# A two-helix minibinder against a RidA family protein

The starting design is a 64-residue minibinder that lays two helices against its target, a RidA family protein from Pedobacter. All structures and binding outcomes here are computed predictions, not measurements.

Target sequence: MKKISITAIAILFSIASYAQNLNDKPFSAFREAGGLIFLSGQVGVPAPSFDQEVNQVFEKINTILISAGSSMDKIITVTVYLKDFGQYAKFNTLYKNYFKPPFPSRTCIGIAHLPQKASVEITVTARK

Starting design: SSEELRKLFARLELAKETYLEKLEAIEDEEGPSGEEKDKEIEKLYEEFMKEMEKIQEKIIKAAQ

Modelled complex:
């Protein structure tokens, strides 16, 4: 009878613990109230280009909204955090590709640091 | 489908953490020039994005 090694058991516990930690974070992916959906900020991960990082963030927002019964066209406000504000003009050019007029209300500010070496973080509030 | 969605979102976070670990390993390598590291990073990112897109498609289907 083959025995599972202590190392294999530790790896399995680490994987399970990691999945639980994602679900046990002190914040929700989104919350609902009054017909609105409030998303936690979606943080980018480093990509070969800024364009790619912005796109991955909007893809994640889209996925979460759909899973919550909403969609990108139901976004009413957006808050944008940029680590490098020299990218502001480029961000605006990319940004408008994800919306149709009338655009959501927006705040865009520069900040010193973001988690996970991100260059951008975006949060939205949407109608359900 | 609520449990399926939870597992799929956990897979997204795991894929992100795996990518960040591998990215750090490439950035810490001795020897290769910046150009070679850039090619390794591009390849790693393409693999990561394929996995992310696959998982995101499953989330969208599971939510319907």
């Amino acid at each position: 009878m083959k025995k599972i090694s202590i190392t294999a058991i530790a790896i399995l516990f680490s994987i399970a613990s990691y999945a639980q930690n994602l679900n046990d974070k002190p914040f929700s992916a989104f919350r609902e109230a009054g017909g609105l959906i409030f998303l936690s900020g979606q943080v980018g991960v480093p990509a070969p280009s800024f364009d790619q990082e912005v796109n991955q963030v909007f893809e994640k927002i889209n996925t979460i909204l759909i899973s919550a019964g909403s969609s990108m066209d139901k976004i009413i406000t957006v808050t944008v955090y940029l680590k490098d504000f020299g990218q502001y003009a480029k961000f605006n050019t990319l940004y408008k590709n994800y919306f149709k007029p009338p655009f959501p209300s927006r705040t865009c500010i520069g900040i010193a640091h973001l988690p996970q070496k991100a260059s951008v973080e975006i949060t939205v509030t949407a109608r359900k | 489908s609520s449990e399926e969605l939870r597992k799929l979102f956990a897979r997204l976070e795991l894929a992100k953490e795996t990518y960040l670990e591998k990215l750090e390993a490439i950035e810490d390598e001795e020897g290769p020039s910046g150009e070679e590291k850039d090619k390794e990073i591009e390849k790693l990112y393409e693999e990561f994005m394929k996995e992310m897109e696959k998982i995101q498609e499953k989330i969208i289907k599971a939510a319907q």

The binder's first helix runs from the target's Ile64 and Ser67, past Lys60, to the loops carrying Val45, Pro46, Gln116 and Lys117. Its second helix returns from the target's Pro48 along the helical stretch from Gln52 to Ser67. Each trial makes a replacement in the current lead, the best design up to that point.

## The first helix, from Leu22 to the target's Val45 loop

Trial 1. The binder's Ala10 only grazes the target's Leu22. With A10P, is the binder predicted to become less sticky?

Prediction: Yes, far less sticky, and no reliable bound arrangement emerges. Proline lacks the backbone NH needed for helical hydrogen bonding, so it probably disrupts the first helix.

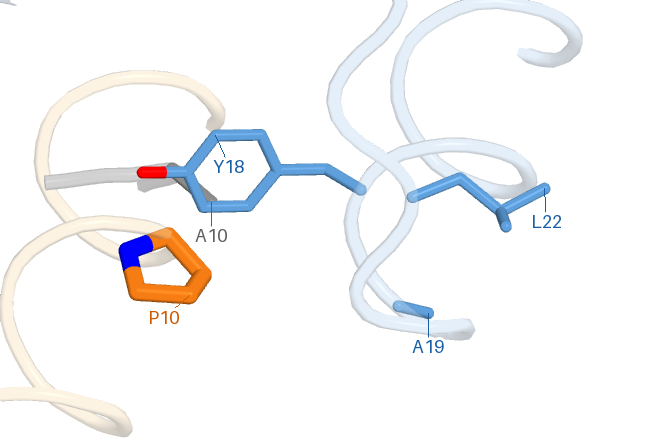
A10P, with the old side chain in gray, the new one in orange, and the target's Tyr18, Ala19 and Leu22 in blue. The close-ups each come from a single predicted structure, whose polar contacts are dashed; the text follows the consensus of the predictions, so the two can differ.

Trial 2. The binder's Tyr19 rests on the target's Val45 and hydrogen-bonds to the backbone of Pro46. Is Y19P bad news for predicted binding?

Prediction: Yes, binding suffers badly, and the binder's placement becomes uncertain. Proline removes both ring and hydroxyl, and may also bend the helix.

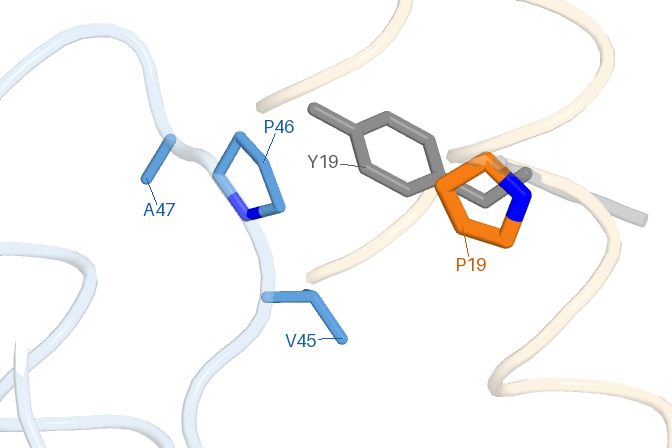
Y19P, overlaid on the earlier design's pose, beside the target's Val45, Pro46 and Ala47.

## The middle of the second helix

Trial 3. The binder's Phe48 also leans on the target's Val45. True or false: F48Q boosts the computed affinity?

Prediction: False; affinity goes down. Gln48 makes no lasting contact, and the binder's Glu53 no longer sits near the target's Glu59. A polar amide is probably a poorer cover for valine than an aromatic ring.

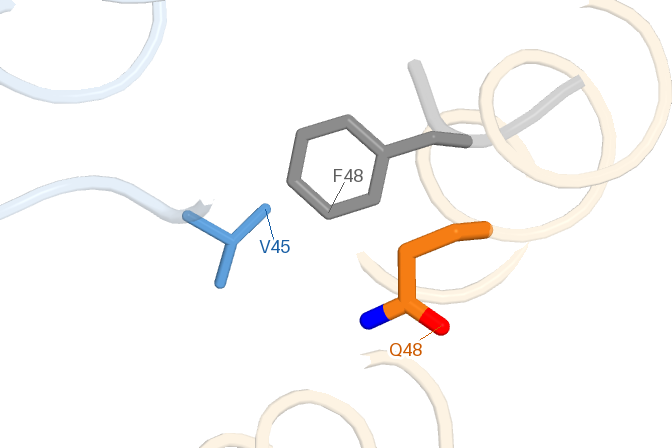
F48Q beside the target's Val45.

Trial 4. The binder's Met49 lies against the target's Gln56. Does M49L make the modelled binder less sticky?

Prediction: Yes, less sticky. Leu49 fails to hold that contact, while the binder's Leu20 and Glu53 part from the target's Pro46 and Glu59, respectively. Branched leucine may lack methionine's flexible reach.

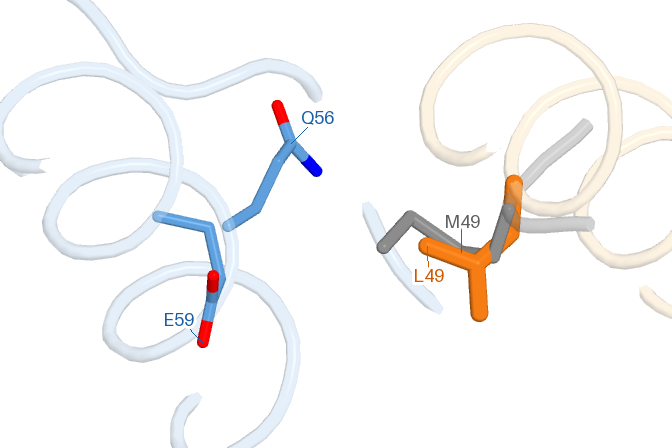
M49L near the target's Gln56 and Glu59.

## The first helix near the target's Lys60 and Ile64

Trial 5. The binder's Glu13 forms a salt bridge with the target's Lys60. Does E13K spell trouble for predicted binding?

Prediction: Yes, binding suffers greatly, with no dependable docking position. The likely cause is a positive charge placed near the target's Lys60 and Lys25.

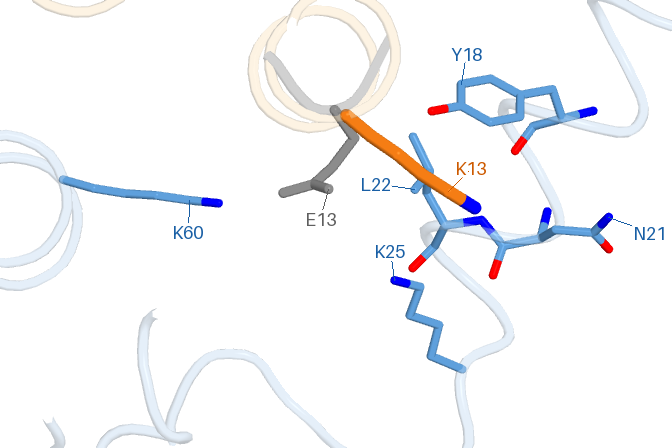
E13K, overlaid on the earlier design's pose, with target residues including Lys25 and Lys60.

Trial 6. The current lead still has Glu13 paired with the target's Lys60. True or false: E13D raises the expected affinity?

Prediction: True, affinity goes up, and E13D joins the current lead. Asp13 gives up the bridge and just brushes the target's Asn23 and Lys25, while the binder's Leu20 leaves the target's Pro46. Negative charge seems to suit this neighborhood, but the contacts do not explain why the shorter acid does better.

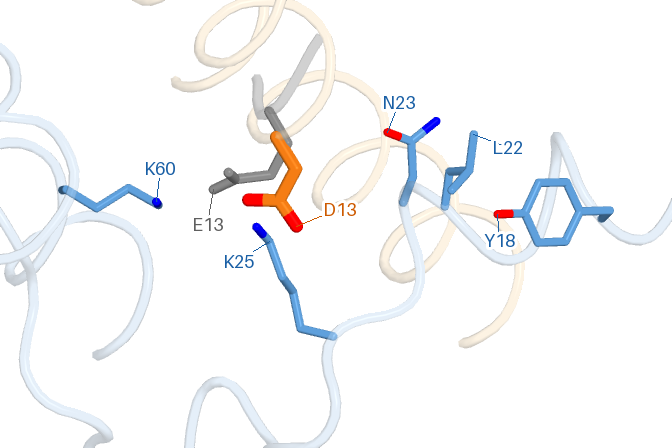
E13D among target residues including Asn23, Lys25 and Lys60.

Trial 7. The binder's Phe9 nestles against the target's Ile64 and Ser67. With F9M, is the binder expected to be less sticky?

Prediction: Yes, much less sticky, and it cannot be placed with confidence. Methionine is also hydrophobic, which suggests that this patch needs the ring's breadth and rigidity.

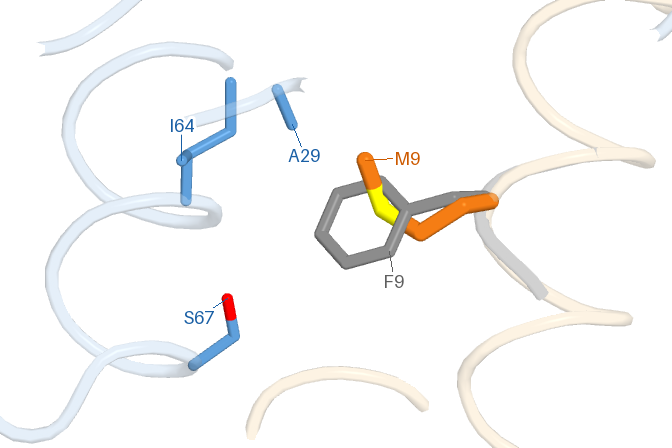
F9M, overlaid on the earlier design's pose, near the target's Ala29, Ile64 and Ser67.

## The second helix near the target's Glu59

Trial 8. The binder's Glu53, near the target's Glu59 at the start, has no stable contact in the current lead. Is E53R bad news for computed binding?

Prediction: No, good news: binding rises, and E53R is carried forward. Arg53 forms a salt bridge with the target's Glu59, which also gains a hydrogen bond from the binder's Gln56. The binder's Leu20 takes over from its Leu23 on the target's Pro46. Pairing opposite charges probably drives the gain.

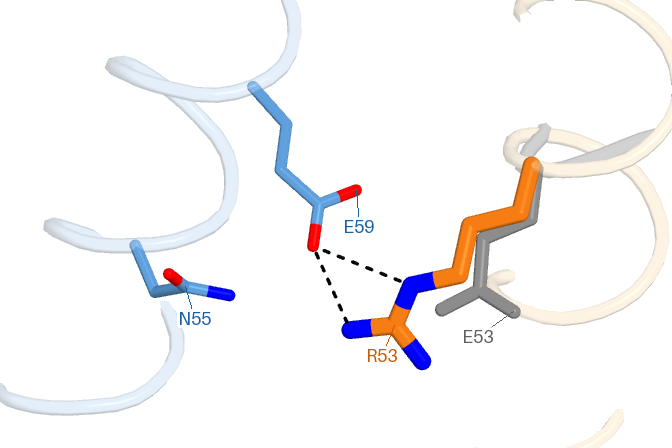
E53R beside the target's Asn55 and Glu59.

Trial 9. The binder's Arg53 now pairs with the target's Glu59. True or false: R53A boosts the modelled affinity?

Prediction: False; affinity drops. The salt bridge and the neighboring hydrogen bond to Glu59 both disappear. The binder's Leu20 shifts from the target's Pro46 to Val45, and the binder's Leu12 and Asp13 meet the target's Lys60 and Lys25. These contacts apparently cannot make up for the arginine.

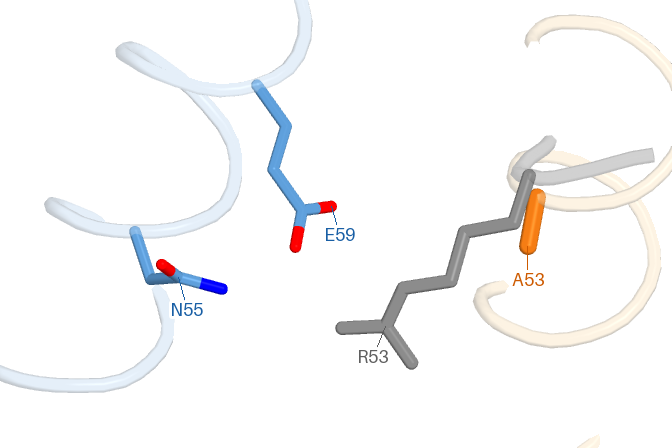
R53A beside the target's Asn55 and Glu59.

Trial 10. The binder's Glu57 has no regular partner on the target. Does E57Q leave the binder less sticky in the prediction?

Prediction: No, about equally sticky, and Glu57 stays. Gln57 finds no partner either, so this charge is probably too far away to matter.

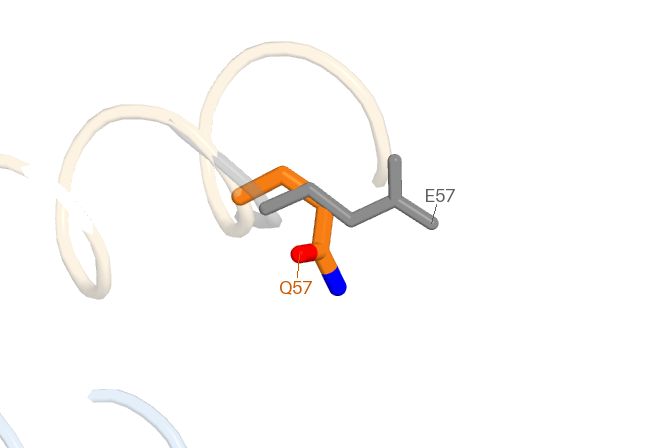
E57Q, with no target residue close enough to be drawn.

## Along the first helix

Trial 11. The binder's Tyr19 still covers the target's Val45 and bonds to the Pro46 backbone. Is Y19R bad news for modelled binding?

Prediction: Yes, binding suffers severely, and no trustworthy complex forms. Arginine suits helices and can donate hydrogen bonds, so the loss points to the fit of tyrosine's uncharged ring.

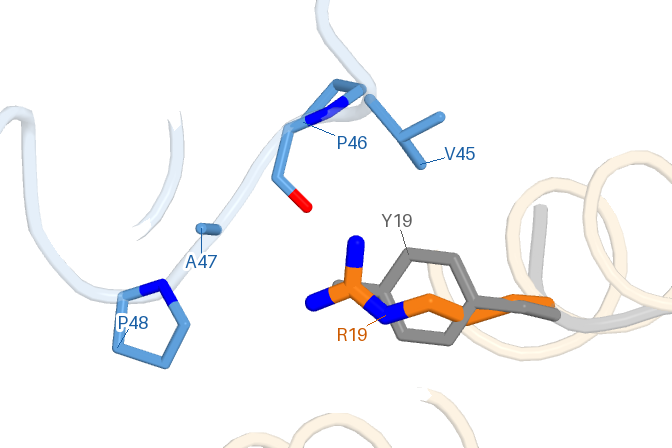
Y19R, overlaid on the earlier design's pose, by the target's Val45, Pro46, Ala47 and Pro48.

Trial 12. The binder's Arg6 touches the target's Asn23. True or false: R6A increases the predicted affinity?

Prediction: False; affinity stays roughly level, and the current lead keeps Arg6. Ala6 loses the contact, which suggests that it contributes little.

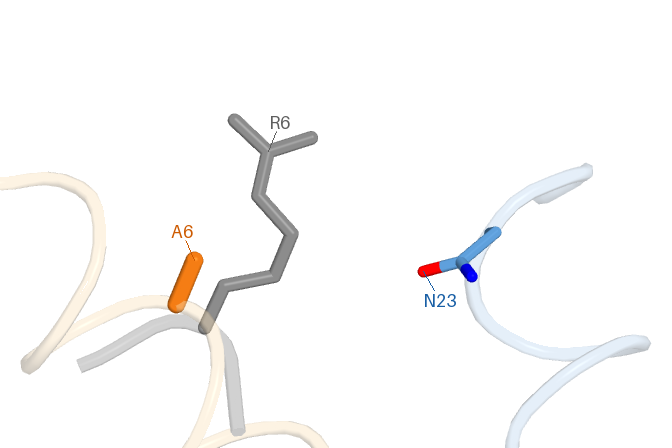
R6A near the target's Asn23.

Trial 13. The binder's Ala10 now sits against the target's Leu22. With A10T, is the binder predicted to become less sticky?

Prediction: No, about as sticky, and Ala10 remains. Thr10 lightly touches the target's Asn23 instead. This tolerance suggests that proline's earlier cost comes from its effect on the backbone.

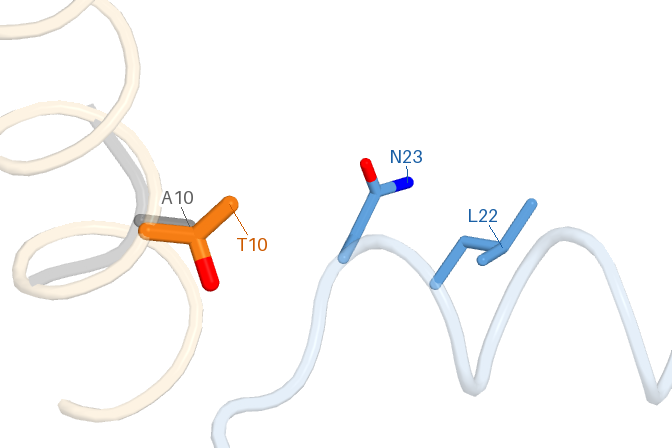
A10T beside the target's Leu22 and Asn23.

Trial 14. The binder's Tyr19 retains its hold on the target's Val45 and Pro46. Does Y19D spell trouble for computed binding?

Prediction: Yes, binding falls sharply, leaving the bound position unclear. Aspartate is short and costly to bury against a nonpolar loop. Since proline and arginine also fare badly, losing tyrosine itself is the likely common cause.

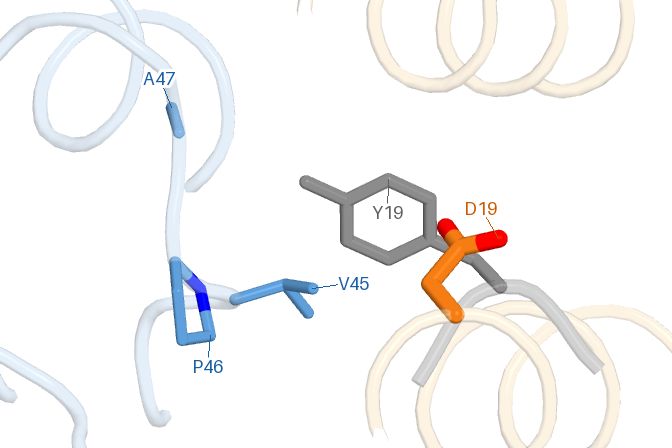
Y19D, overlaid on the earlier design's pose, beside the target's Val45, Pro46 and Ala47.

Trial 15. The binder's Glu27, initially bridged to the target's Lys117, only skims it in the current lead. True or false: E27Q boosts the expected affinity?

Prediction: False; affinity holds about level, and Glu27 stays. Gln27 has no persistent contact. A loose charge pair at the edge is probably worth little in water.

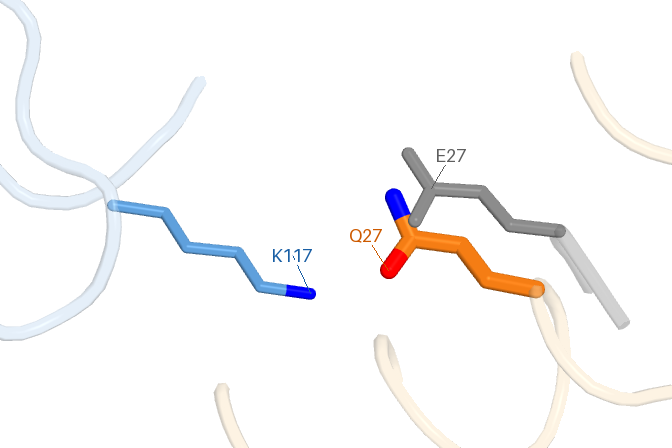
E27Q near the target's Lys117.

## The tip of the second helix and the center of the first

Trial 16. The binder's Ala63 rests on the target's Ser67. Does A63H make the modelled binder less sticky?

Prediction: No, roughly as sticky, so Ala63 is kept. His63 touches the target's Ile66 and Ser67 and hydrogen-bonds to the Ile66 backbone, while the binder's Met52 reaches the target's Gln56. The added contacts bring no clear benefit, perhaps because a helix end is mobile and exposed.

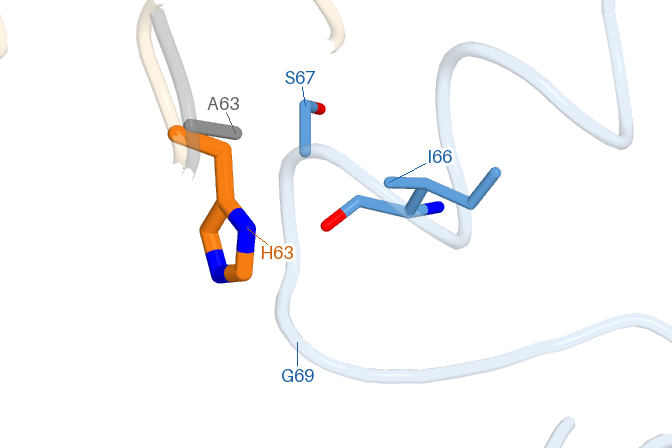
A63H beside the target's Ile66, Ser67 and Gly69.

Trial 17. The binder's Lys16 lies on the target's Val45, hydrogen-bonds to Gln116 and sits near the like-charged Lys25. Is K16E bad news for predicted binding?

Prediction: No, good news: binding rises, and K16E enters the current lead. Glu16 keeps the Val45 contact, drops the hydrogen bond and forms a salt bridge with the target's Lys60. Trading repulsion for attraction is the likely reason.

Elsewhere, the binder's Leu20 moves to the target's Val45, leaving Pro46 to the binder's Leu23. The binder's Met52 meets the target's Gln56, and the binder's own Gln56 loses its bond to the target's Glu59.

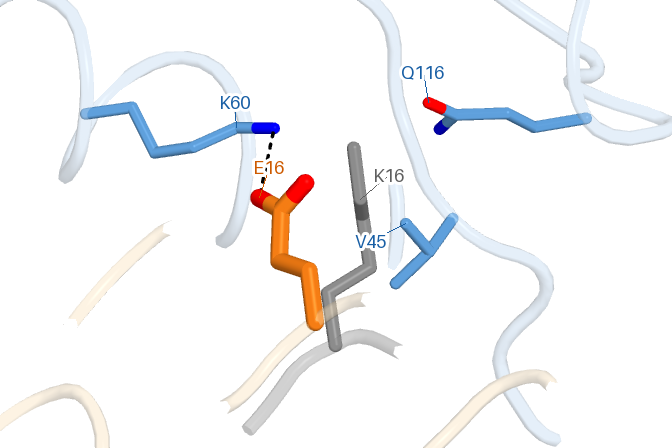
K16E among the target's Val45, Lys60 and Gln116.

Trial 18. The binder's Leu14 leans on the target's Tyr18. True or false: L14A raises the computed affinity?

Prediction: False; affinity is about unchanged, and Leu14 stays. Ala14 does not keep the contact, so this hydrophobic touch seems dispensable.

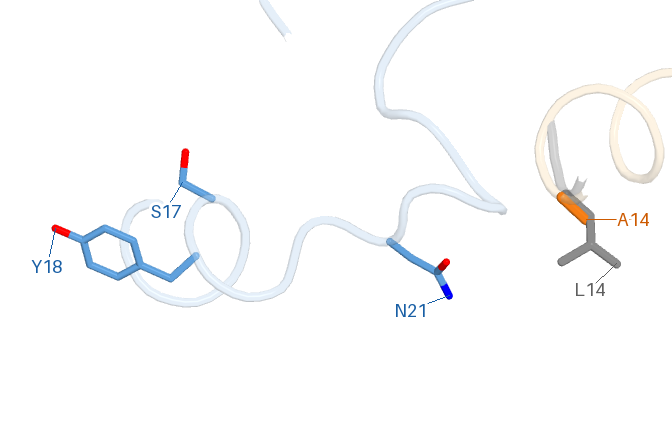
L14A near the target's Ser17, Tyr18 and Asn21.

## The whole interface

The best design carries E13D/K16E/E53R. It is predicted to bind far better than the start, with a confidently modelled interface in which the binder's Asp13, Glu16 and Arg53 form salt bridges with the target's Lys25, Lys60 and Glu59, respectively.

Final design: SSEELRKLFARLDLAEETYLEKLEAIEDEEGPSGEEKDKEIEKLYEEFMKEMRKIQEKIIKAAQ

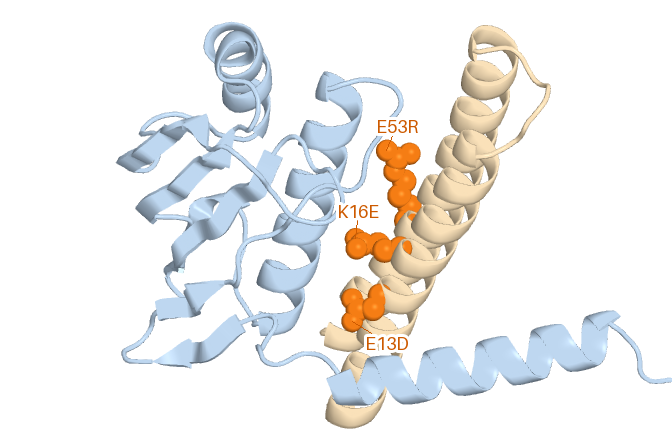
The final complex, with the target in pale blue, the binder in pale orange, and the side chains changed by E13D/K16E/E53R as orange spheres.

The predictions favor a binder with aromatic anchors: Phe9 on the target's Ile64 and Ser67, Tyr19 on its Val45 and Pro46, and Phe48 on its Val45. They also prefer methionine to leucine at binder position 49, facing the target's Gln56. Around these anchors they favor complementary charge, with aspartate at 13 and glutamate at 16 facing the target's lysines, and arginine at 53 facing its Glu59.

Binder positions 6, 10, 14, 27, 57 and 63 each accept a replacement with little predicted effect, even where contacts come or go. The predictions argue against proline within the first helix, lysine facing the target's lysines, and giving up any of the aromatic anchors.